Side-chain substitutions in a minibinder for lactoylglutathione lyase

The target was a lactoylglutathione lyase from the Planococcaceae, or possibly one domain of that enzyme.

Target sequence: MIRKLGQVMIYVNDQEAAIKFWMSWYEIAPTKSAETSFVLQNKELVAKLEPEVNVGTPSLLFYADNLEQVYEDFKSKGITVGVIVNVPEGKVFNFADEEGNYFAIVEK

The starting binder was a helical protein of 94 residues: MSAFIRRIEDLILEFVEAFSASDDQAEKRRLLLEVLAKNLEVIERRRGNISEEEIKEMFSKYLLLNRYLTRKATEEMQEEFAEFMDRVQEIVNQ

In silico complex, binder last:
């Protein structure tokens, strides 16, 4: 089951400046109770990997506790999905809405 | 950023440039398999000598690449990348 929004990634032109801005008023530090984290990704690095993503576009990552079940459910509904990959923290897959915006689900 | 991580990032960026410029699926697959082999070679040379921070950074780079491949590669190519990621985990978990 998909449990919650786990991460918001914001693409920026100047990662250091953006971190300084956000930390001046907002605690980005991950805590177990907050569980929604902010990731500020340098747009210049991402521009080569995701050239269609505009500065300021948020990218959402969701937590699920049975990722393979969610994956099969998405496929059965005809939702565009990537393949499941494994990282040290668990399983992850990407999916897209009907407009081609990509998001991710990670098993937590 | 360590020289190890910079090498991985450079390999990824060189690959993405070539992959995105090609309109031939066979060439795209060849480019993918090539960069995966190069990455495995770089990682294998560091077996047993990759720090926790480097592991975290490395997988962060590969997750960015995975999202790119989800958008731009066939399912077969995505499965090749998933197998690569499993191989990387085997190396770092020695």
């Amino acid at each position: 089951m998909i449990r919650k929004l786990g991460q918001v990634m914001i693409y920026v032109n100047d990662q250091e400046a953006a971190i300084k801005f956000w930390m001046s008023w907002y605690e980005i530090a991950p805590t177990k109770s907050a569980e929604t984290s902010f990731v500020l990704q340098n747009k210049e690095l991402v521009a080569k990997l995701e050239p269609e993503v505009n500065v300021g576009t948020p990218s959402l990552l969701f937590y699920a506790d049975n990722l393979e079940q969610v994956y099969e459910d998405f496929k059965s509904k005809g939702i565009t999905v990537g393949v499941i990959v494994n990282v040290p923290e668990g399983k992850v897959f990407n999916f897209a809405d009907e407009e081609g915006n990509y998001f991710a689900i990670v098993e937590k | 950023m360590s020289a190890f991580i910079r090498r991985i990032e450079d390999l990824i960026l060189e690959f993405v440039e070539a992959f995105s410029a090609s309109d031939d699926q066979a060439e795209k697959r060849r480019l993918l398999l090539e960069v995966l082999a190069k990455n495995l070679e770089v990682i294998e040379r560091r077996r047993g000598n990759i720090s926790e921070e480097e592991i975290k950074e490395m997988f962060s780079k590969y997750l960015l690449l995975n999202r790119y491949l989800t958008r731009k590669a066939t399912e077969e190519m995505q499965e090749e990348f998933a197998e690569f990621m499993d191989r990387v985990q085997e190396i770092v978990n020695q």

The site comprised a helical segment of the target around Leu45 and Leu49, strands bearing Met9, Val85, Val87, Asn94 and Tyr102, and adjoining loops. Helices 1, 3 and 4 of the binder faced it. All structures and binding effects described here were computed, not observed. Each variant was compared with the parent sequence, the best design up to that point.

The first variant combined F59N and R67K in helix 3. Binder Phe59 had rested on target Val87 and Pro88, while Arg67 hydrogen-bonded to target Ser59 and Asn94. With these substitutions, binding was predicted to be compromised, and the parent was kept. Lys67 formed a salt bridge with target Glu50 but no hydrogen bond to Asn94, and Asn59 left Val87 for target Glu89. Either loss may have outweighed the new polar contacts.

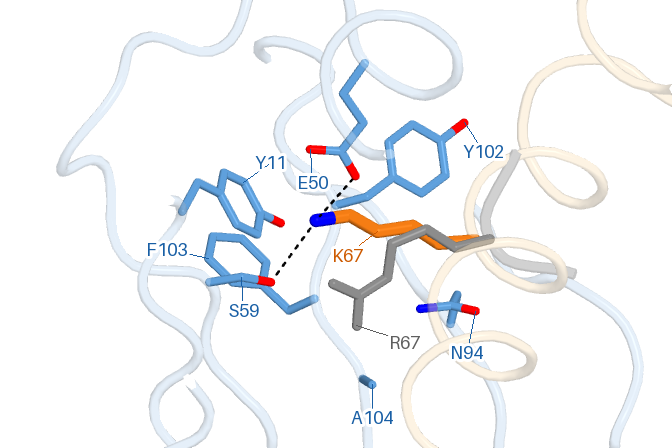
R67K near target Glu50, Ser59 and Asn94, with the old side chain in gray, the new one in orange and target residues in blue. In every panel, a dashed line is a polar contact in that particular model; the text counts only contacts that most of the models share.

F59W and S60Y enlarged the same phenylalanine and its neighbor, a serine with no steady target contact. Against the parent, this variant won on predicted affinity, and both substitutions were carried forward. Trp59 preserved the packing on target Val87 and Pro88, and Tyr60 reached target Met9 and Gln41. The larger rings probably buried more surface, although their contributions were not separated.

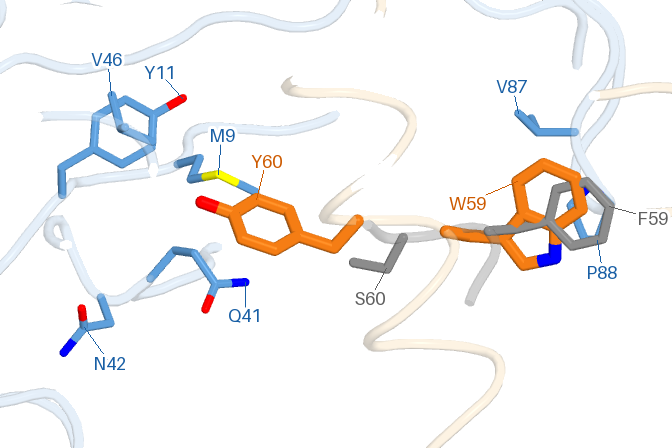
F59W and S60Y with target Met9, Gln41, Val87 and Pro88.

N66Q, R67L and M85A altered binder Asn66 and Met85, both lying against target Val85, together with the hydrogen-bonding Arg67. They left predicted binding essentially unaltered and were not adopted. Gln66 reached the backbone of target Val92, whereas Leu67 packed on target Asn94 and Tyr102 without the arginine's hydrogen bonds. A gain and a loss may have cancelled.

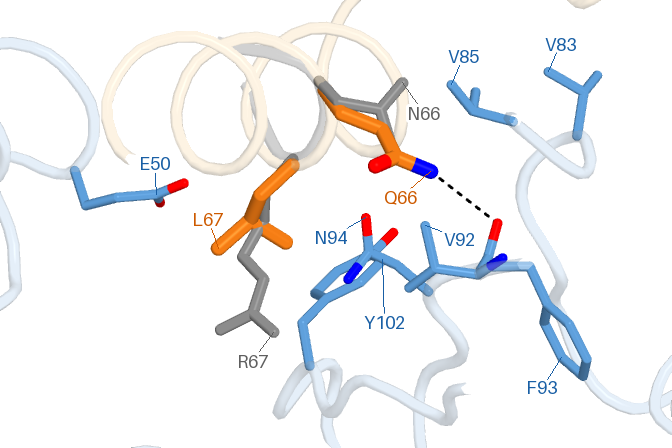
R67L and N66Q with target Glu50, Val85, Val92 and Asn94.

N66Q and M85A were then made alone, again replacing the two residues on target Val85. Carrying them, the modelled complex appeared more stable, and this variant became the parent. Glutamine, one methylene longer than asparagine, again bonded to the target's Val92 backbone. Ala85 made little contact, but binder Phe81 now packed on Val85. Since the preceding variant differed only by R67L, that substitution had evidently erased the pair's benefit.

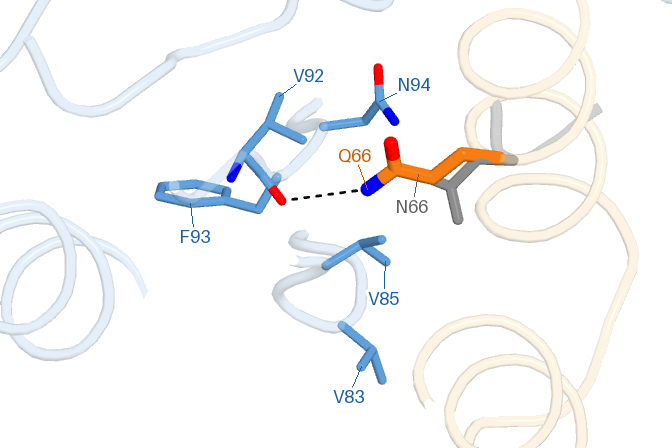
N66Q beside target Val85, Val92 and Asn94.

E9N and R67L replaced binder Glu9, which lay on target Leu45, and Arg67, which in this parent also formed a salt bridge with target Glu50. Predicted binding deteriorated, and the pair was discarded. Asn9 only grazed Leu45, and Leu67 kept some packing but no polar bonds. This again suggested that a hydrocarbon side chain could not replace the arginine's charged, hydrogen-donating tip.

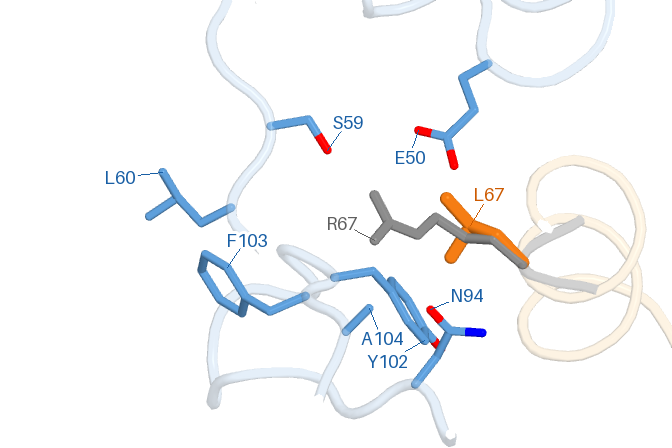
R67L among target Glu50, Ser59, Asn94 and Tyr102.

L64F and L65D changed binder Leu64, which packed on target Leu45 and Val46, and Leu65, which brushed target Leu49. The predicted outcome was a large loss of affinity, and the parent stood. No reliable binding arrangement emerged, so any explanation was tentative. Phenylalanine may have crowded the interface, or aspartate, a poor helix former, may have disturbed helix 3.

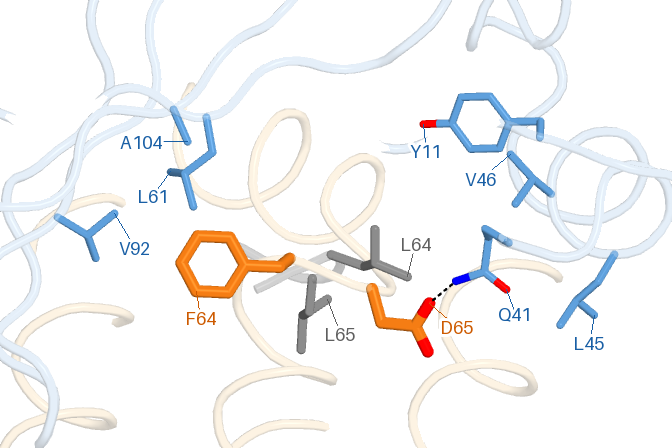
L64F and L65D with target Tyr11, Leu45 and Val46.

Q66N and E75D shortened binder Gln66, which contacted target Val85 and Val92, and Glu75, which scarcely met target Val83. With these changes, binding was expected to suffer, and neither was retained. Asp75 remained peripheral, while Asn66 lost the backbone hydrogen bond and most of the packing. The glutamine's reach was the likelier cause of the difference.

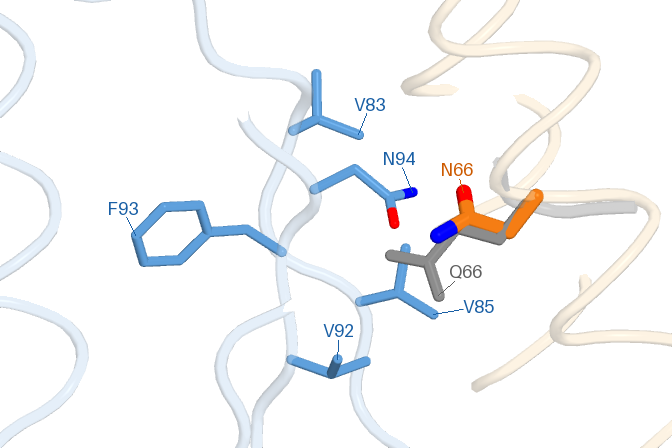
Q66N beside target Val85, Val92 and Asn94.

Y60F, Q66L and F81M altered binder Tyr60, on target Met9 and Gln41, and Gln66 and Phe81, both on target Val85. This variant lost to the parent on predicted affinity and was set aside. Phe60 kept the tyrosine's contacts, but Leu66 could not bond to the Val92 backbone, and Met81 made no steady contact. The latter two changes offered the more plausible explanation.

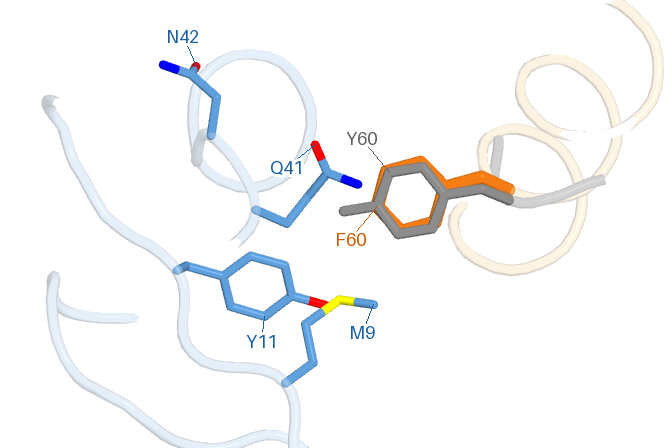
Y60F with target Met9, Tyr11 and Gln41.

W59I and A82Y replaced binder Trp59, on target Val87 and Pro88, and Ala82, which lay just within reach of target residues 83 to 85. They produced much weaker predicted binding and were rejected. Ile59 packed on target Val85 and Val87, Tyr82 met target Val83, and the binder shifted, taking Gln66 away from its partners. Removing one large ring while inserting another probably spoiled the fit between the surfaces.

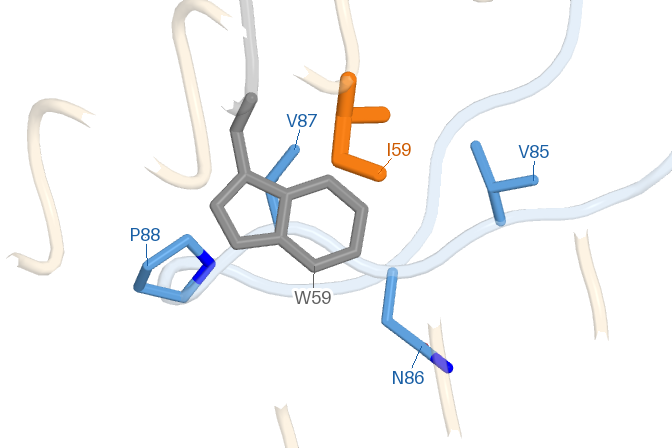
W59I with target Val85, Val87 and Pro88.

R67E and F81R changed the binder arginine paired with target Glu50 and the phenylalanine on target Val85. Carrying them, the modelled complex appeared far less stable, and the parent was retained. The binder could not be placed with confidence. Glu67 would be expected to repel Glu50, and Arg81 would bring a charge to a nonpolar contact.

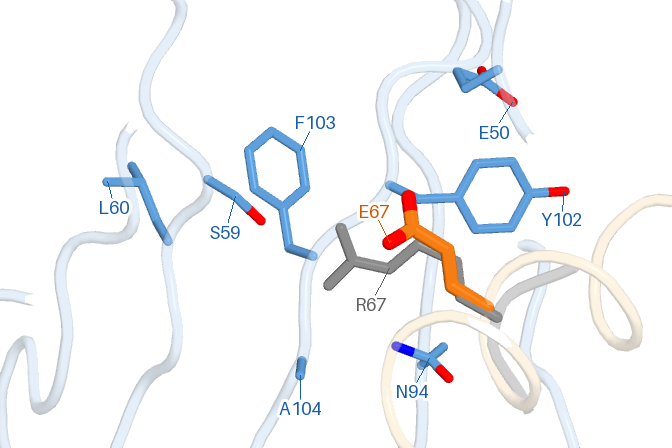
R67E among target Glu50, Ser59, Asn94 and Tyr102.

R67F, Q78W and Q89I replaced three hydrogen-bonding binder residues. Besides the bonds of Arg67, Gln78 had bonded to the backbone of target Val83, and Gln89 to that of target Asn86. Predicted binding deteriorated sharply, and none was kept. No dependable arrangement was found. Lost bonds or added bulk could have been responsible, and no single substitution could be blamed.

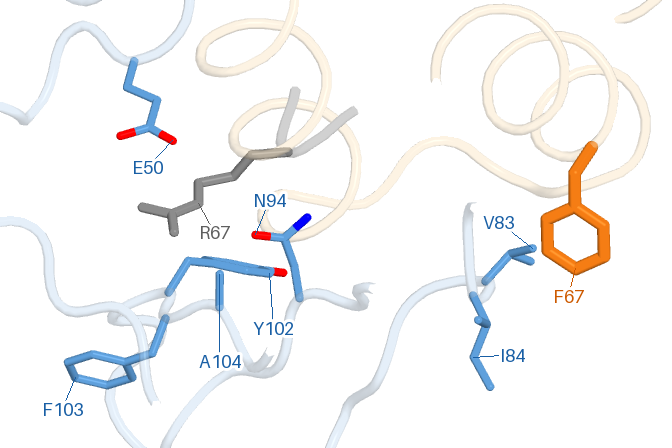
R67F near target Glu50, Asn94 and Tyr102, with the variant superimposed on the earlier design's pose.

L13D, L65R and A85L altered binder Leu13, which packed on target Leu45 and Lys48, and two marginal residues, Leu65 near target Leu49 and Ala85 near target Val85. The prediction was a large loss of affinity, leaving the parent unchanged. The binder's placement was again uncertain. Aspartate would be poorly suited to covering Leu45, but both variants lacking Leu65 had now fared badly, so that leucine may also have supported the fold.

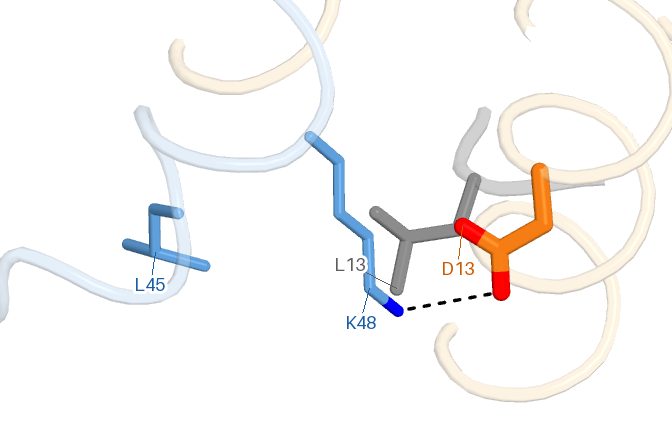
L13D beside target Leu45 and Lys48.

R71N and Q89E replaced binder residues that donated hydrogen bonds to the target backbone, Arg71 at Leu49 and Gln89 at Asn86. With this pair, binding was predicted to be severely compromised, and it was dropped. Both bonds disappeared. Asn71 bonded to target Tyr102 instead, and Glu89 touched only target Pro88. Asparagine was probably too short, and a charged glutamate can neither donate to a carbonyl nor sit comfortably against target Val87.

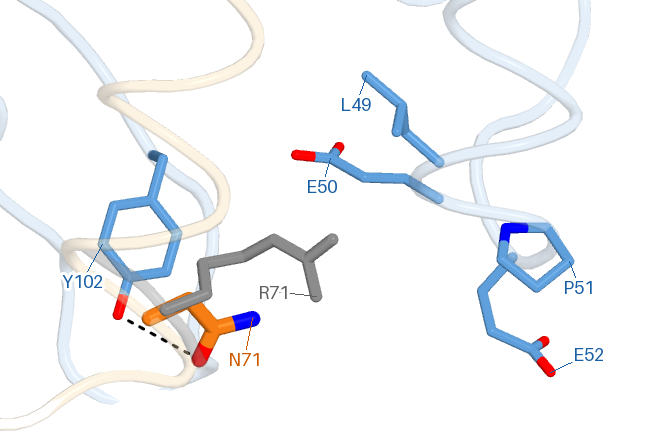
R71N with target Leu49, Glu50 and Tyr102.

R71K and A85V changed the same arginine and the binder alanine that skimmed target Val85 and Asn86. Against the parent, the variant lost on predicted affinity and was not kept. Lys71 formed salt bridges with target Glu50 and Glu52, and the new valine packed on target Val85 and Val87. However, the bond to the Leu49 backbone vanished, as did one between binder Asp86 and target Asn86. Exposed salt bridges may have been poor compensation.

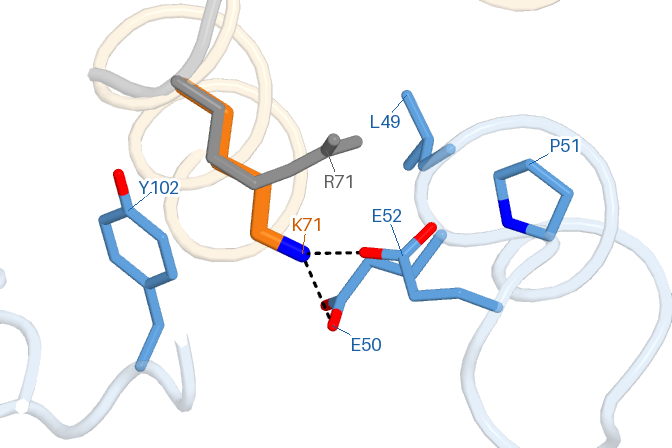
R71K with target Leu49, Glu50, Glu52 and Tyr102.

E9N, L13I and Q89L altered binder Glu9 and Leu13, both on target Leu45, and Gln89, which bonded to target Asn86 and lay across Val87 and Pro88. Together they produced tighter predicted binding and became part of the parent sequence. Asn9 hydrogen-bonded to target Glu44, Ile13 packed on target Glu44 and Lys48, and binder Arg6 gained a salt bridge to Glu44. Leu89 gave up the backbone bond but covered target residues 86 to 88. Removing a negative charge near Glu44 and adding nonpolar packing may both have helped. The earlier loss with E9N had therefore probably owed more to R67L.

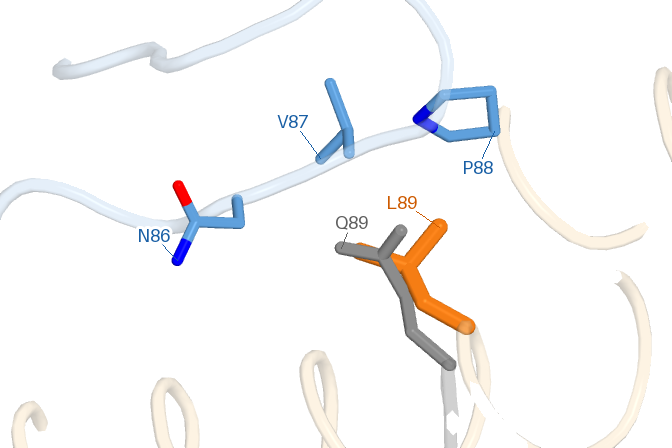
Q89L against target Asn86, Val87 and Pro88.

E57Q and A82L replaced binder Glu57, hydrogen-bonded to target Gln41, and the small Ala82 facing target residues 83 to 85. Carrying them, the modelled complex appeared far less stable, and both were discarded. Gln57 kept its bond, and Leu82 packed on target Val85, but binder Gln66 left Val85 and Val92 for target Asn94. Gln66 had also lost those partners in the A82Y variant, suggesting that position 82 had little room to spare.

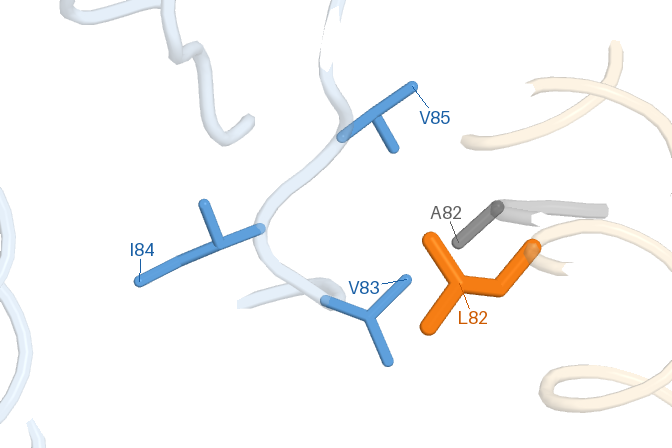
A82L with target Val83, Ile84 and Val85.

E57K and Y68K changed the same glutamate and binder Tyr68, which rested on target Leu49. Predicted binding deteriorated greatly, and the parent remained. Lys57 made no steady contact, and Lys68 lay against target Glu50 without forming a salt bridge. Helix 1 also lost its contacts with target Glu44. Giving up both the Gln41 bond and the aromatic cover on Leu49 may have loosened this side of the interface.

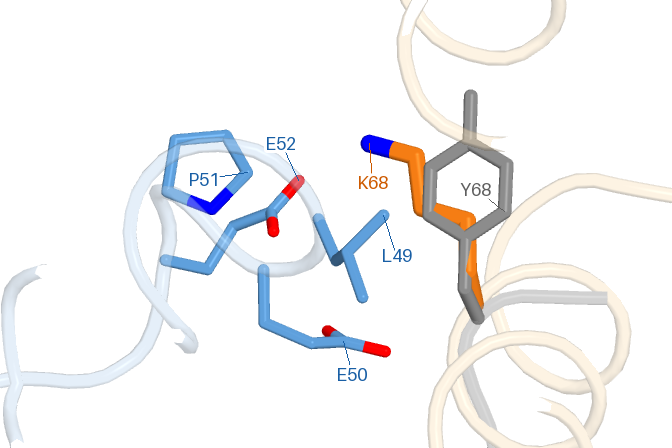
Y68K with target Leu49, Glu50 and Glu52.

The best design thus carried E9N, L13I, F59W, S60Y, N66Q, M85A and Q89L. It was predicted to bind far better than the starting protein, with a confidently modelled interface.

Final sequence: MSAFIRRINDLIIEFVEAFSASDDQAEKRRLLLEVLAKNLEVIERRRGNISEEEIKEMWYKYLLLQRYLTRKATEEMQEEFAEFADRVLEIVNQ

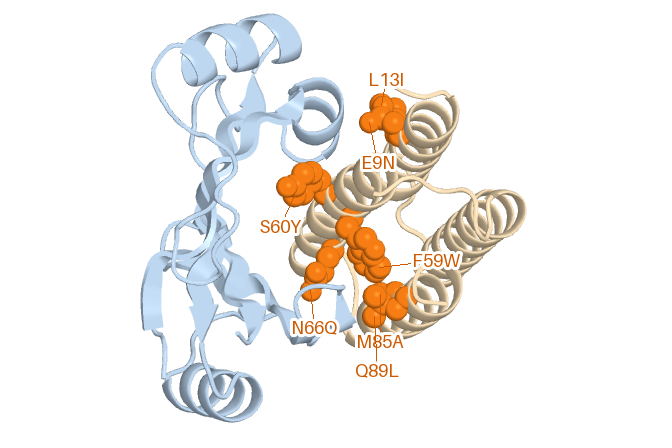
The final complex, with the target in pale blue, the binder in pale orange and side chains that differ from the start as orange spheres.

Taken together, the predictions favored nonpolar cover around a polar center. Target Val87 and Pro88 suited binder Trp59 and Leu89, and target Met9 and Gln41 suited an aromatic ring at position 60. The target's helix, from Leu45 to Leu49, was covered by binder Ile12, Ile13, Val16, Leu64 and Tyr68, with Arg6 and Asn9 engaging target Glu44 at its edge. At the center, the predictions favored Arg67 for target Glu50 and Ser59, Arg71 for the Leu49 backbone, and a glutamine at 66 long enough to reach the Val92 backbone, with binder Phe81 on target Val85.

The predictions disfavored replacing either central arginine, even with lysine, introducing charges at nonpolar contacts, and enlarging binder Ala82 or Ala85. Because the substitutions were made in groups, most of these preferences remained inferences, and only the cost of R67L was isolated directly.